Changing a nanobody round by round against a DUF5659 protein

The target was a bacterial DUF5659 domain-containing protein.

Target sequence: MKSIKQVLKNFNPVEDKYISRDFQAFGIWLAEEMEDYKNRGMWIRLAKINHRSILEKCLSFVKDSNADNKIALFLWKLKQLKTENAKTSDKDNKK

Starting nanobody (both chains numbered sequentially, not by an antibody scheme): QVQLQESGGGLVQTGGSLRLSCKASGRTSDIFIYAWSRQAPGKQREFVASILVDFGLTYYSGSVKGRFTVSRDNAKETVYLQMNDLKPEDSAVYYCAASTRPFNFSDIEKYDYWGRGTQVTVSS

This is the structural model for those sequences.
């Protein structure tokens, strides 16, 4: 059920007609957690095409690191996890 | 094996501009990030700028931010460094680097592949 804030967003109909999706809120949240709100479009797209669990693993990995290039590390970890999940799924299916 | 070749260096007056190119060849499909570094005589090699291949995100050292722009042409497998408002302290050999993984900015020397460098000299 949408909050009153979501109902009030409907007074901006172009965006509101296409925005009411959990992945958009999660993508914005990721952008804020990564201190990268200026690139929120990228984070929303990542949230749309990836499971939350894989993105949360990437966030946790980056937050536990001492890296100063955290966005690059996040994106690199995401690529690694998607590659590992694909290989693990293929291996299990062919047994 | 990835090979990197820089070009575009030269002599320029303070306040001038140069554009460096880095042509990548070989097995480039696994490259995650390209970077520019530079080394002045008697100094350690330092990070200048980088660009992620799949996302186009860019990063700059504080000393060049706002003056330098890194970009990439995927079809030509070429990375560029546009250097504007050049200062004498920008004089250095500029190196292109590439890696299959990211590193901290202070760890630029750990990148997998390196070019031979191109000299940039900024006169007063």
């Amino acid at each position: 059920m949408k909050s009153i804030k979501q109902v009030l967003k409907n007074f901006n109909p172009v965006e509101d007609k296409y925005i009411s999706r959990d992945f958009q809120a999660f993508g914005i949240w990721l952008a804020e957690e990564m201190e990268d709100y200026k690139n929120r479009g990228m984070w929303i797209r990542l949230a749309k095409i990836n499971h939350r669990s894989i993105l949360e693993k990437c966030l946790s990995f980056v937050k536990d690191s001492n890296a100063d290039n955290k966005i690059a590390l996040f994106l690199w970890k995401l690529k690694q996890l998607k590659t590992e999940n694909a290989k693990t799924s293929d291996k299990d299916n062919k047994k | 094996q990835v090979q990197l070749q820089e070009s575009g260096g030269g002599l320029v007056q303070t306040g001038g501009s140069l554009r460096l190119s880095c042509k990548a060849s070989g097995r480039t499909s696994d490259i995650f990030i390209y970077a520019w570094s530079r080394q002045a005589p008697g100094k350690q090699r330092e990070f200048v700028a980088s660009i992620l291949v799949d996302f186009g995100l860019t990063y700059y050292s504080g000393s060049v931010k706002g003056r330098f722009t890194v970009s990439r042409d995927n079809a030509k497998e070429t990375v560029y460094l546009q250097m504007n408002d050049l200062k004498p302290e920008d004089s250095a050999v500029y190196y292109c680097a590439a890696s299959t993984r990211p590193f901290n900015f202070s760890d630029i020397e750990k990148y997998d592949y390196w070019g031979r460098g191109t000299q940039v000299t900024v006169s007063s």

All structures and outcomes here were computed, and none was measured.

Round 1. Phe55Leu/Asn104Ile was predicted to destabilize the complex greatly. The binder's Phe55, in CDR2, had rested on target Leu75, while Asn104, in CDR3, had hydrogen-bonded to the backbone of target Asp68. The variant had no reliable pose, but leucine offers less packing surface and isoleucine's side chain cannot hydrogen-bond, so either change could have hurt.

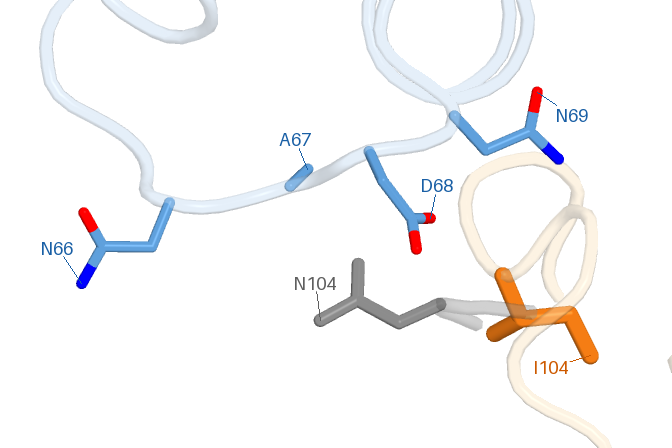
Asn104Ile laid onto the earlier pose near target Asp68 and Asn69, with the old side chain gray, the new one orange and target residues blue. Each close-up shows one of several predicted models, with close polar atoms joined by dashes; the text follows the consensus of the predictions, so the two can differ.

Round 2. Relative to the reference, still the starting design, Arg101Lys/Asn104Ser/Phe105Leu made a poorer predicted binder. In CDR3, Lys101 only grazed target Trp76, against which arginine had packed. Ser104 still hydrogen-bonded to target Asp68, but Leu105 lost phenylalanine's backbone hydrogen bond to that residue and merely brushed target Asn69. The loop's hold probably loosened.

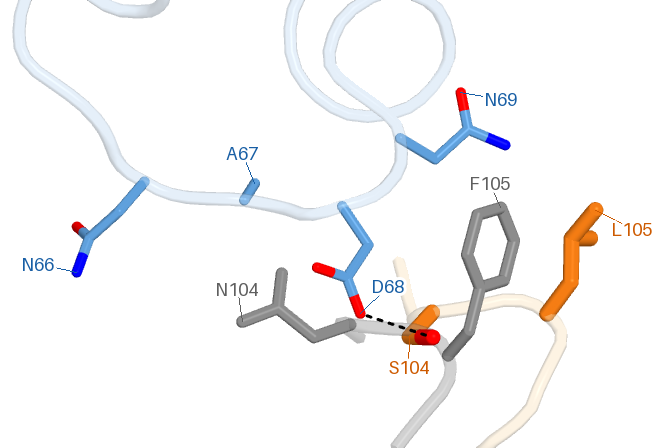
Asn104Ser/Phe105Leu beside target Asp68 and Asn69.

Round 3. Given Phe55Ser/Phe105Tyr/Ser106Thr, the binder was expected to bind far worse. No dependable pose emerged. Serine is too small and polar to replace a ring against target Leu75, a plausible cause, though the CDR3 changes near target Asp68 may have contributed.

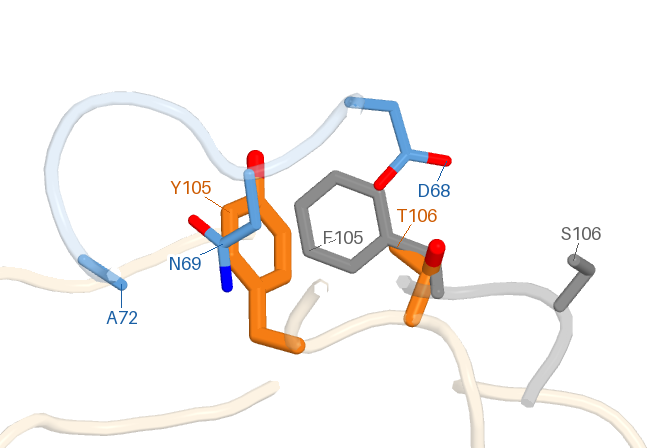
Phe105Tyr/Ser106Thr laid onto the earlier pose near target Asp68, Asn69 and Ala72.

Round 4. Phe32Glu/Ile33Arg/Phe103Pro amounted to a large downgrade in predicted binding. The binder could not be placed with confidence. Its Phe32, in CDR1, had covered target Ala72, Leu75 and Trp76, a nonpolar helical surface where burying a carboxylate would be costly. Ile33 and Phe103 had only skimmed target Asn69.

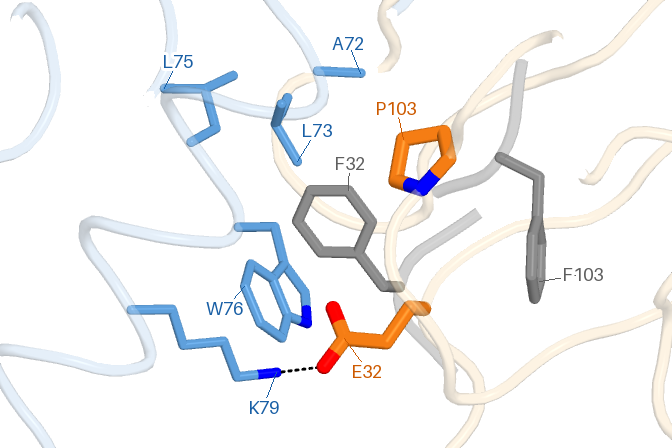
Phe32Glu/Phe103Pro with target Ala72, Leu75 and Trp76.

Round 5. Leu57Lys/Phe105Tyr strongly destabilized the modelled complex. The pose became uncertain. Leu57, in CDR2, had leaned on target Met42, an unpromising neighbor for a charge. Phe105Tyr had also appeared in round 3, however, so the loss could not be pinned on lysine.

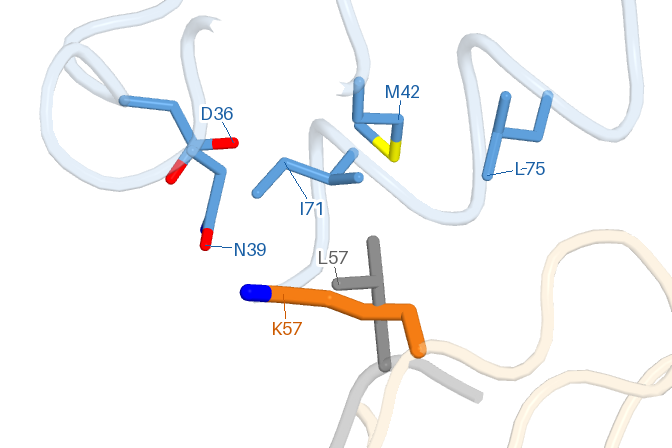
Leu57Lys near target Asn39, Met42 and Ile71.

Round 6. Against the reference, Phe32Pro/Phe105His made a much poorer predicted binder. Both rings had packed against the target, and without them no convincing pose remained. Proline would cover little of the surface around target Trp76 and might bend CDR1, while histidine put a smaller, more polar ring where phenylalanine had met target Asp68.

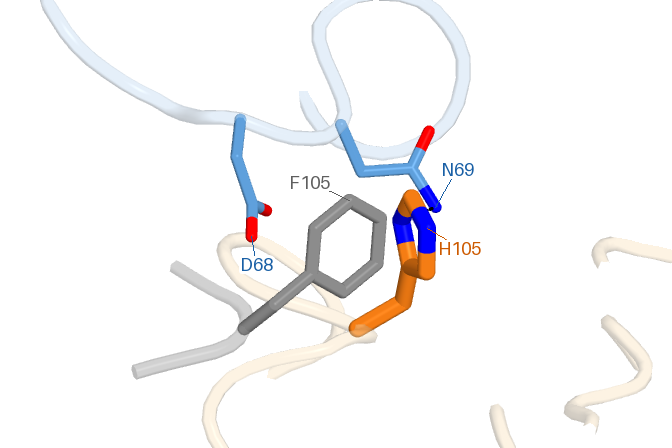
Phe105His with target Asp68 and Asn69.

Round 7. With Asp54Glu/Leu57Gly, the binder was expected to bind much more weakly. Its placement was again unreliable. Asp54, in CDR2, had formed a salt bridge with target Lys79, and glutamate kept the charge but altered its reach. Glycine removed the side chain that had met target Met42 and may have made the loop floppier.

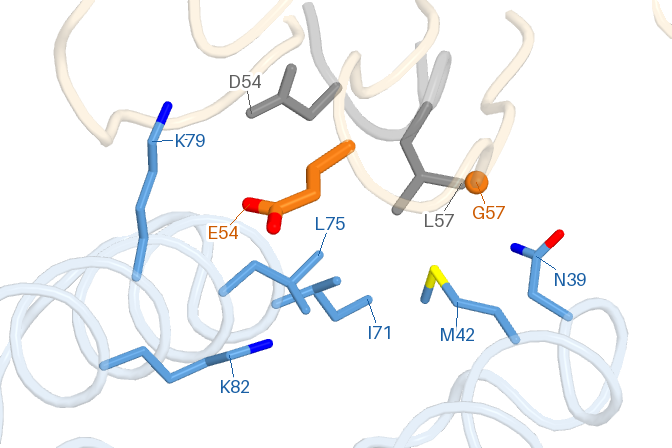
Asp54Glu/Leu57Gly with target Met42, Lys79 and Lys82.

Round 8. Asp30Glu/Phe103Tyr counted as an upgrade to predicted binding. Position 30, in CDR1, had no steady target contact before or after, and Tyr103 gave up phenylalanine's glancing touch on target Asn69. Instead, the binder's Tyr59 came to rest on that asparagine. The contacts did not explain the gain directly, although a small loop adjustment was possible. This variant became the reference.

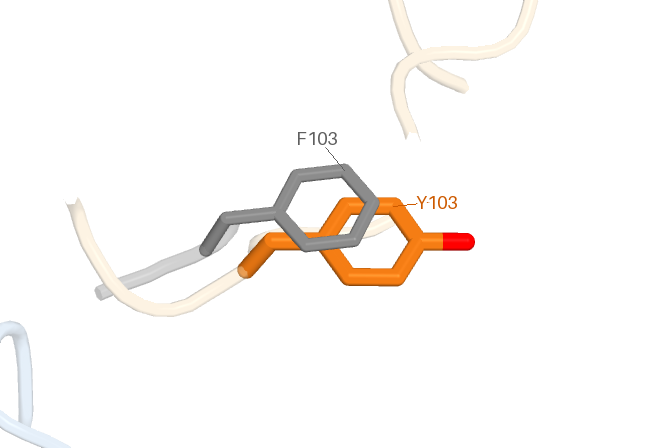
Phe103Tyr, with no target residue close enough to be drawn.

Round 9. Phe32Trp/Phe55Tyr was computed to destabilize the complex severely. Trp32 still touched target Leu75 and Trp76, but reached Lys79 in place of Ala72. Tyr55 stayed on target Leu75, while the binder's Tyr59 lost target Asn69. Both positions remained aromatic, so the result suggested that ring size or polarity also mattered.

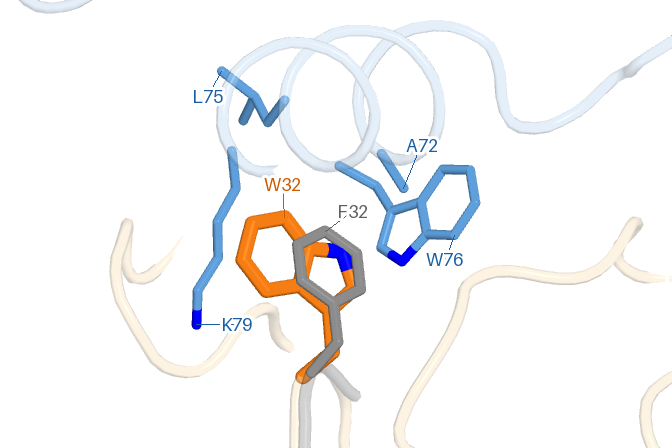
Phe32Trp with target Ala72, Leu75, Trp76 and Lys79.

Round 10. Compared with the reference, Phe32Leu/Leu52Phe/Asp54Glu made a far weaker predicted binder. No trustworthy pose was found. Phe32 and the CDR2 residue Leu52 had both packed on target Ala72, and shrinking one while enlarging the other may have spoiled the fit. As in round 7, the acid paired with target Lys79 was also lengthened.

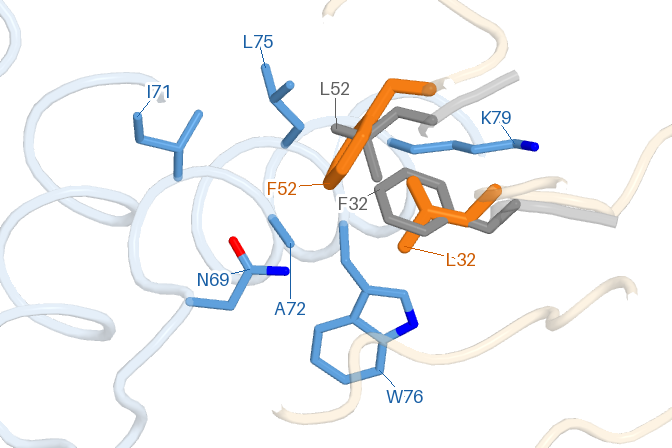
Phe32Leu/Leu52Phe around target Ala72, Leu75 and Trp76.

Round 11. Carrying Phe105Pro/Ile108Leu/Asp112Glu, the binder was expected to bind far worse. Pro105 only brushed target Asn69, and the backbone hydrogen bond from this position to target Asp68 was gone. The binder's Asn104 also lost its bond to Asp68, Arg101 its packing on target Trp76, and Tyr59 its packing on Asn69. Positions 108 and 112 had no steady contact either way, so proline, which lacks an amide hydrogen and constrains the backbone, was the likeliest cause.

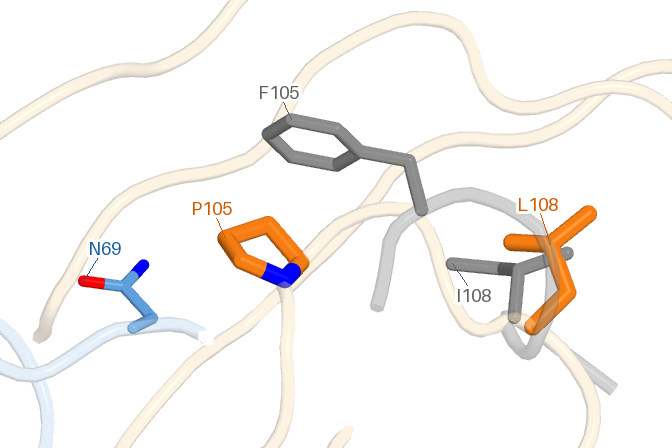
Phe105Pro/Ile108Leu with target Asn69, the old binder laid onto the new pose.

Round 12. Ile33Arg/Tyr34Val/Phe105Glu registered as an upgrade to predicted binding. The new side chains touched little: Arg33 grazed target Asn69 and Ala72, Glu105 grazed Asn69 and gave up phenylalanine's contacts with target Asp68, and position 34 still made no steady contact.

The pose shifted, however. The backbone of the binder's Ser29 now hydrogen-bonded to target Lys79, Phe55 reached target Leu46, and Asn104 hydrogen-bonded to target Asn69. Meanwhile, the binder's Leu52, Tyr59 and Arg101 lost their packing on target Ala72, Asn69 and Trp76, respectively. The gain probably came from this reseating, with no single change isolated. The variant became the reference, retaining the round 8 changes.

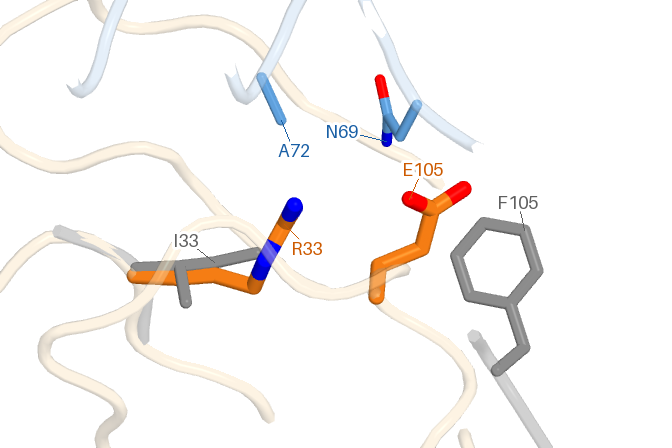
Ile33Arg/Phe105Glu with target Asn69 and Ala72, the old binder laid onto the new pose.

Round 13. Asp54Asn/Phe55Leu/Thr100Asp sharply destabilized the predicted complex. The pose could not be resolved. Asparagine removed the charge paired with target Lys79, and leucine replaced a ring that now spanned target Leu46, Leu75 and Leu78. Aspartate added a charge in CDR3, where the backbone of Thr100 had hydrogen-bonded to target Trp76.

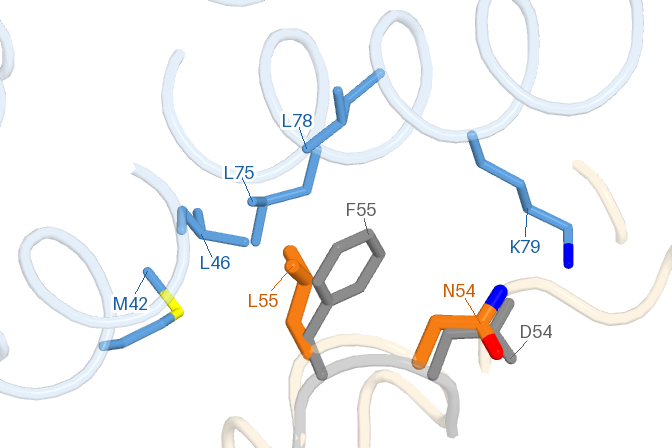
Asp54Asn/Phe55Leu laid onto the earlier pose near target Leu46, Leu75, Leu78 and Lys79.

Round 14. Relative to the reference, Asp54Tyr/Leu57Trp/Thr100Gln made a much poorer predicted binder. Leu57 had only skimmed the target, whereas Trp57 packed on target Met42, Trp43, Leu46 and Leu75. The binder's Leu52 and Phe55 also gained contacts, and Gln100 kept the backbone bond to target Trp76. Tyr54, however, lay against target Lys79 and Lys82 without a salt bridge. Extra packing apparently could not offset the lost charge pair, or the bulky rings fitted badly.

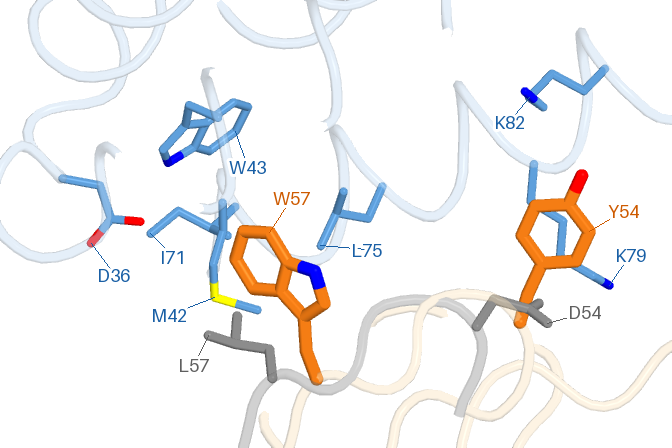
Asp54Tyr/Leu57Trp with target Met42, Trp43, Leu75, Lys79 and Lys82.

Round 15. Given Phe32Val/Pro102Val/Glu105Thr, the binder was expected to bind far less well. No credible pose remained. Pro102, in CDR3, had nestled against target Ala72, Leu73 and Trp76, sharing that helical face with Phe32. Valine is nonpolar too, but probably supplied neither phenylalanine's breadth nor proline's rigid turn. Glu105 had had little contact to lose.

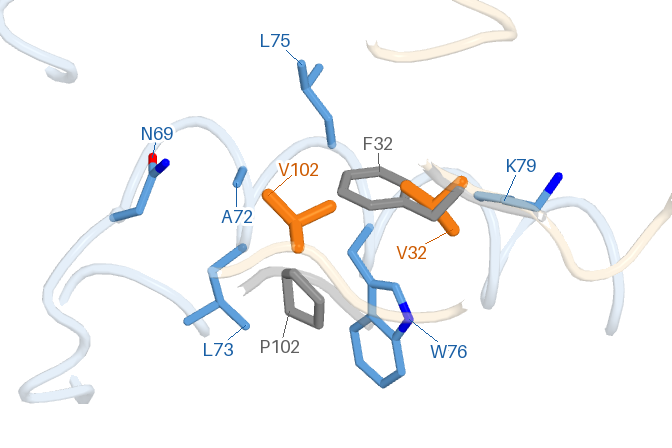
Phe32Val/Pro102Val laid onto the earlier pose near target Ala72, Leu73, Leu75 and Trp76.

Round 16. Ser29Asp/Phe55Tyr was a downgrade to predicted binding. Asp29 preserved the backbone bond to target Lys79. Tyr55 kept target Leu46 and Leu75 and hydrogen-bonded to the latter's backbone, but no longer packed on target Leu78. The binder's Asn104 also lost its bond to target Asn69. The new hydroxyl may have nudged the ring out of its best position among the leucines.

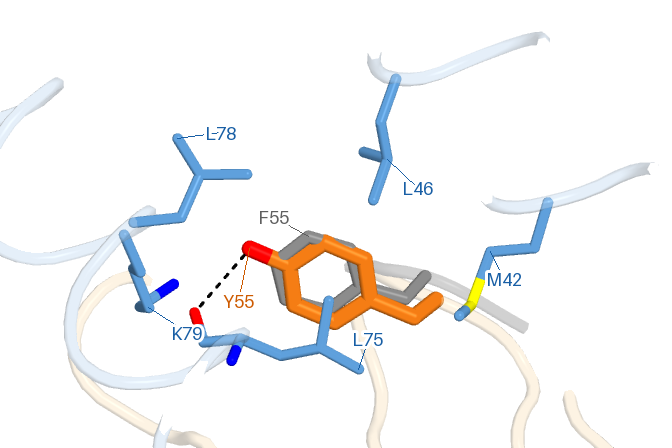
Phe55Tyr among target Leu46, Leu75 and Leu78.

Round 17. Leu57Met/Arg101Pro was predicted to destabilize the complex greatly. Met57 packed on target Met42 and Ile71, improving on leucine's light touch, and the binder's Leu52 regained target Ala72. Pro101 grazed target Trp76, as arginine had. Yet the binder's Phe55 lost target Leu46, Pro102 lost target Ala72, and Asn104 lost its bond to target Asn69. A second consecutive proline may have distorted CDR3, or methionine may have displaced CDR2.

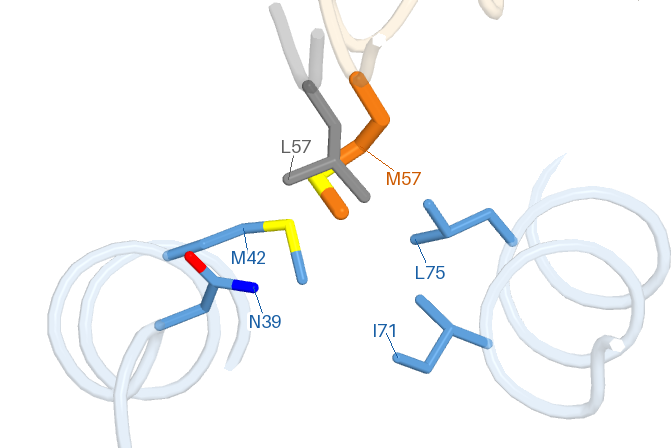
Leu57Met near target Met42, Ile71 and Leu75.

The best design overall came from round 12 and carried Asp30Glu/Ile33Arg/Tyr34Val/Phe103Tyr/Phe105Glu. It was predicted to bind far better than the starting nanobody, with a confidently modelled interface.

Final sequence: QVQLQESGGGLVQTGGSLRLSCKASGRTSEIFRVAWSRQAPGKQREFVASILVDFGLTYYSGSVKGRFTVSRDNAKETVYLQMNDLKPEDSAVYYCAASTRPYNESDIEKYDYWGRGTQVTVSS

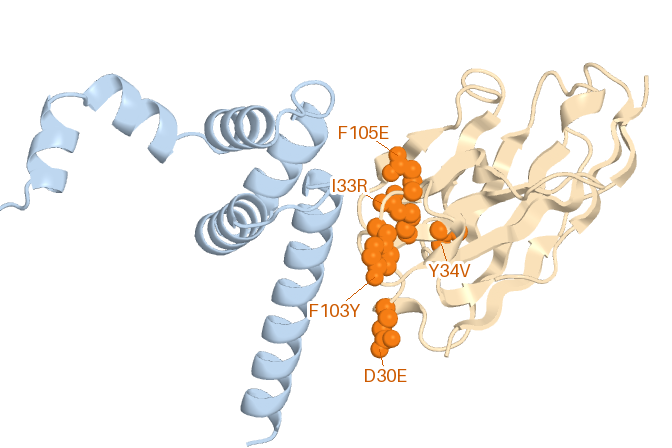
The whole final complex, with the target pale blue, the binder pale orange and side chains that differ from the start as orange spheres.

For this target, the predictions favored a close nonpolar fit edged by polar anchors. On the binder, that meant phenylalanine at 32 over target Ala72, Leu75 and Trp76, phenylalanine at 55 among target Leu46, Leu75 and Leu78, and proline at 102 against target Ala72, Leu73 and Trp76. The anchors were a short acid at 54 for target Lys79, asparagine at 104 for target Asn69, and backbone hydrogen bonds from positions 29 and 100 to target Lys79 and Trp76, respectively.

The predictions disfavored variants that resized the phenylalanines at 32 and 55 or made them polar, lengthened or neutralized Asp54, replaced Leu57, or added proline to CDR3. Because changes always came in groups, these cautions remained inferences. Both gains came from residues that ended up with little or no target contact, suggesting that the margins of the interface were the best place to vary the binder.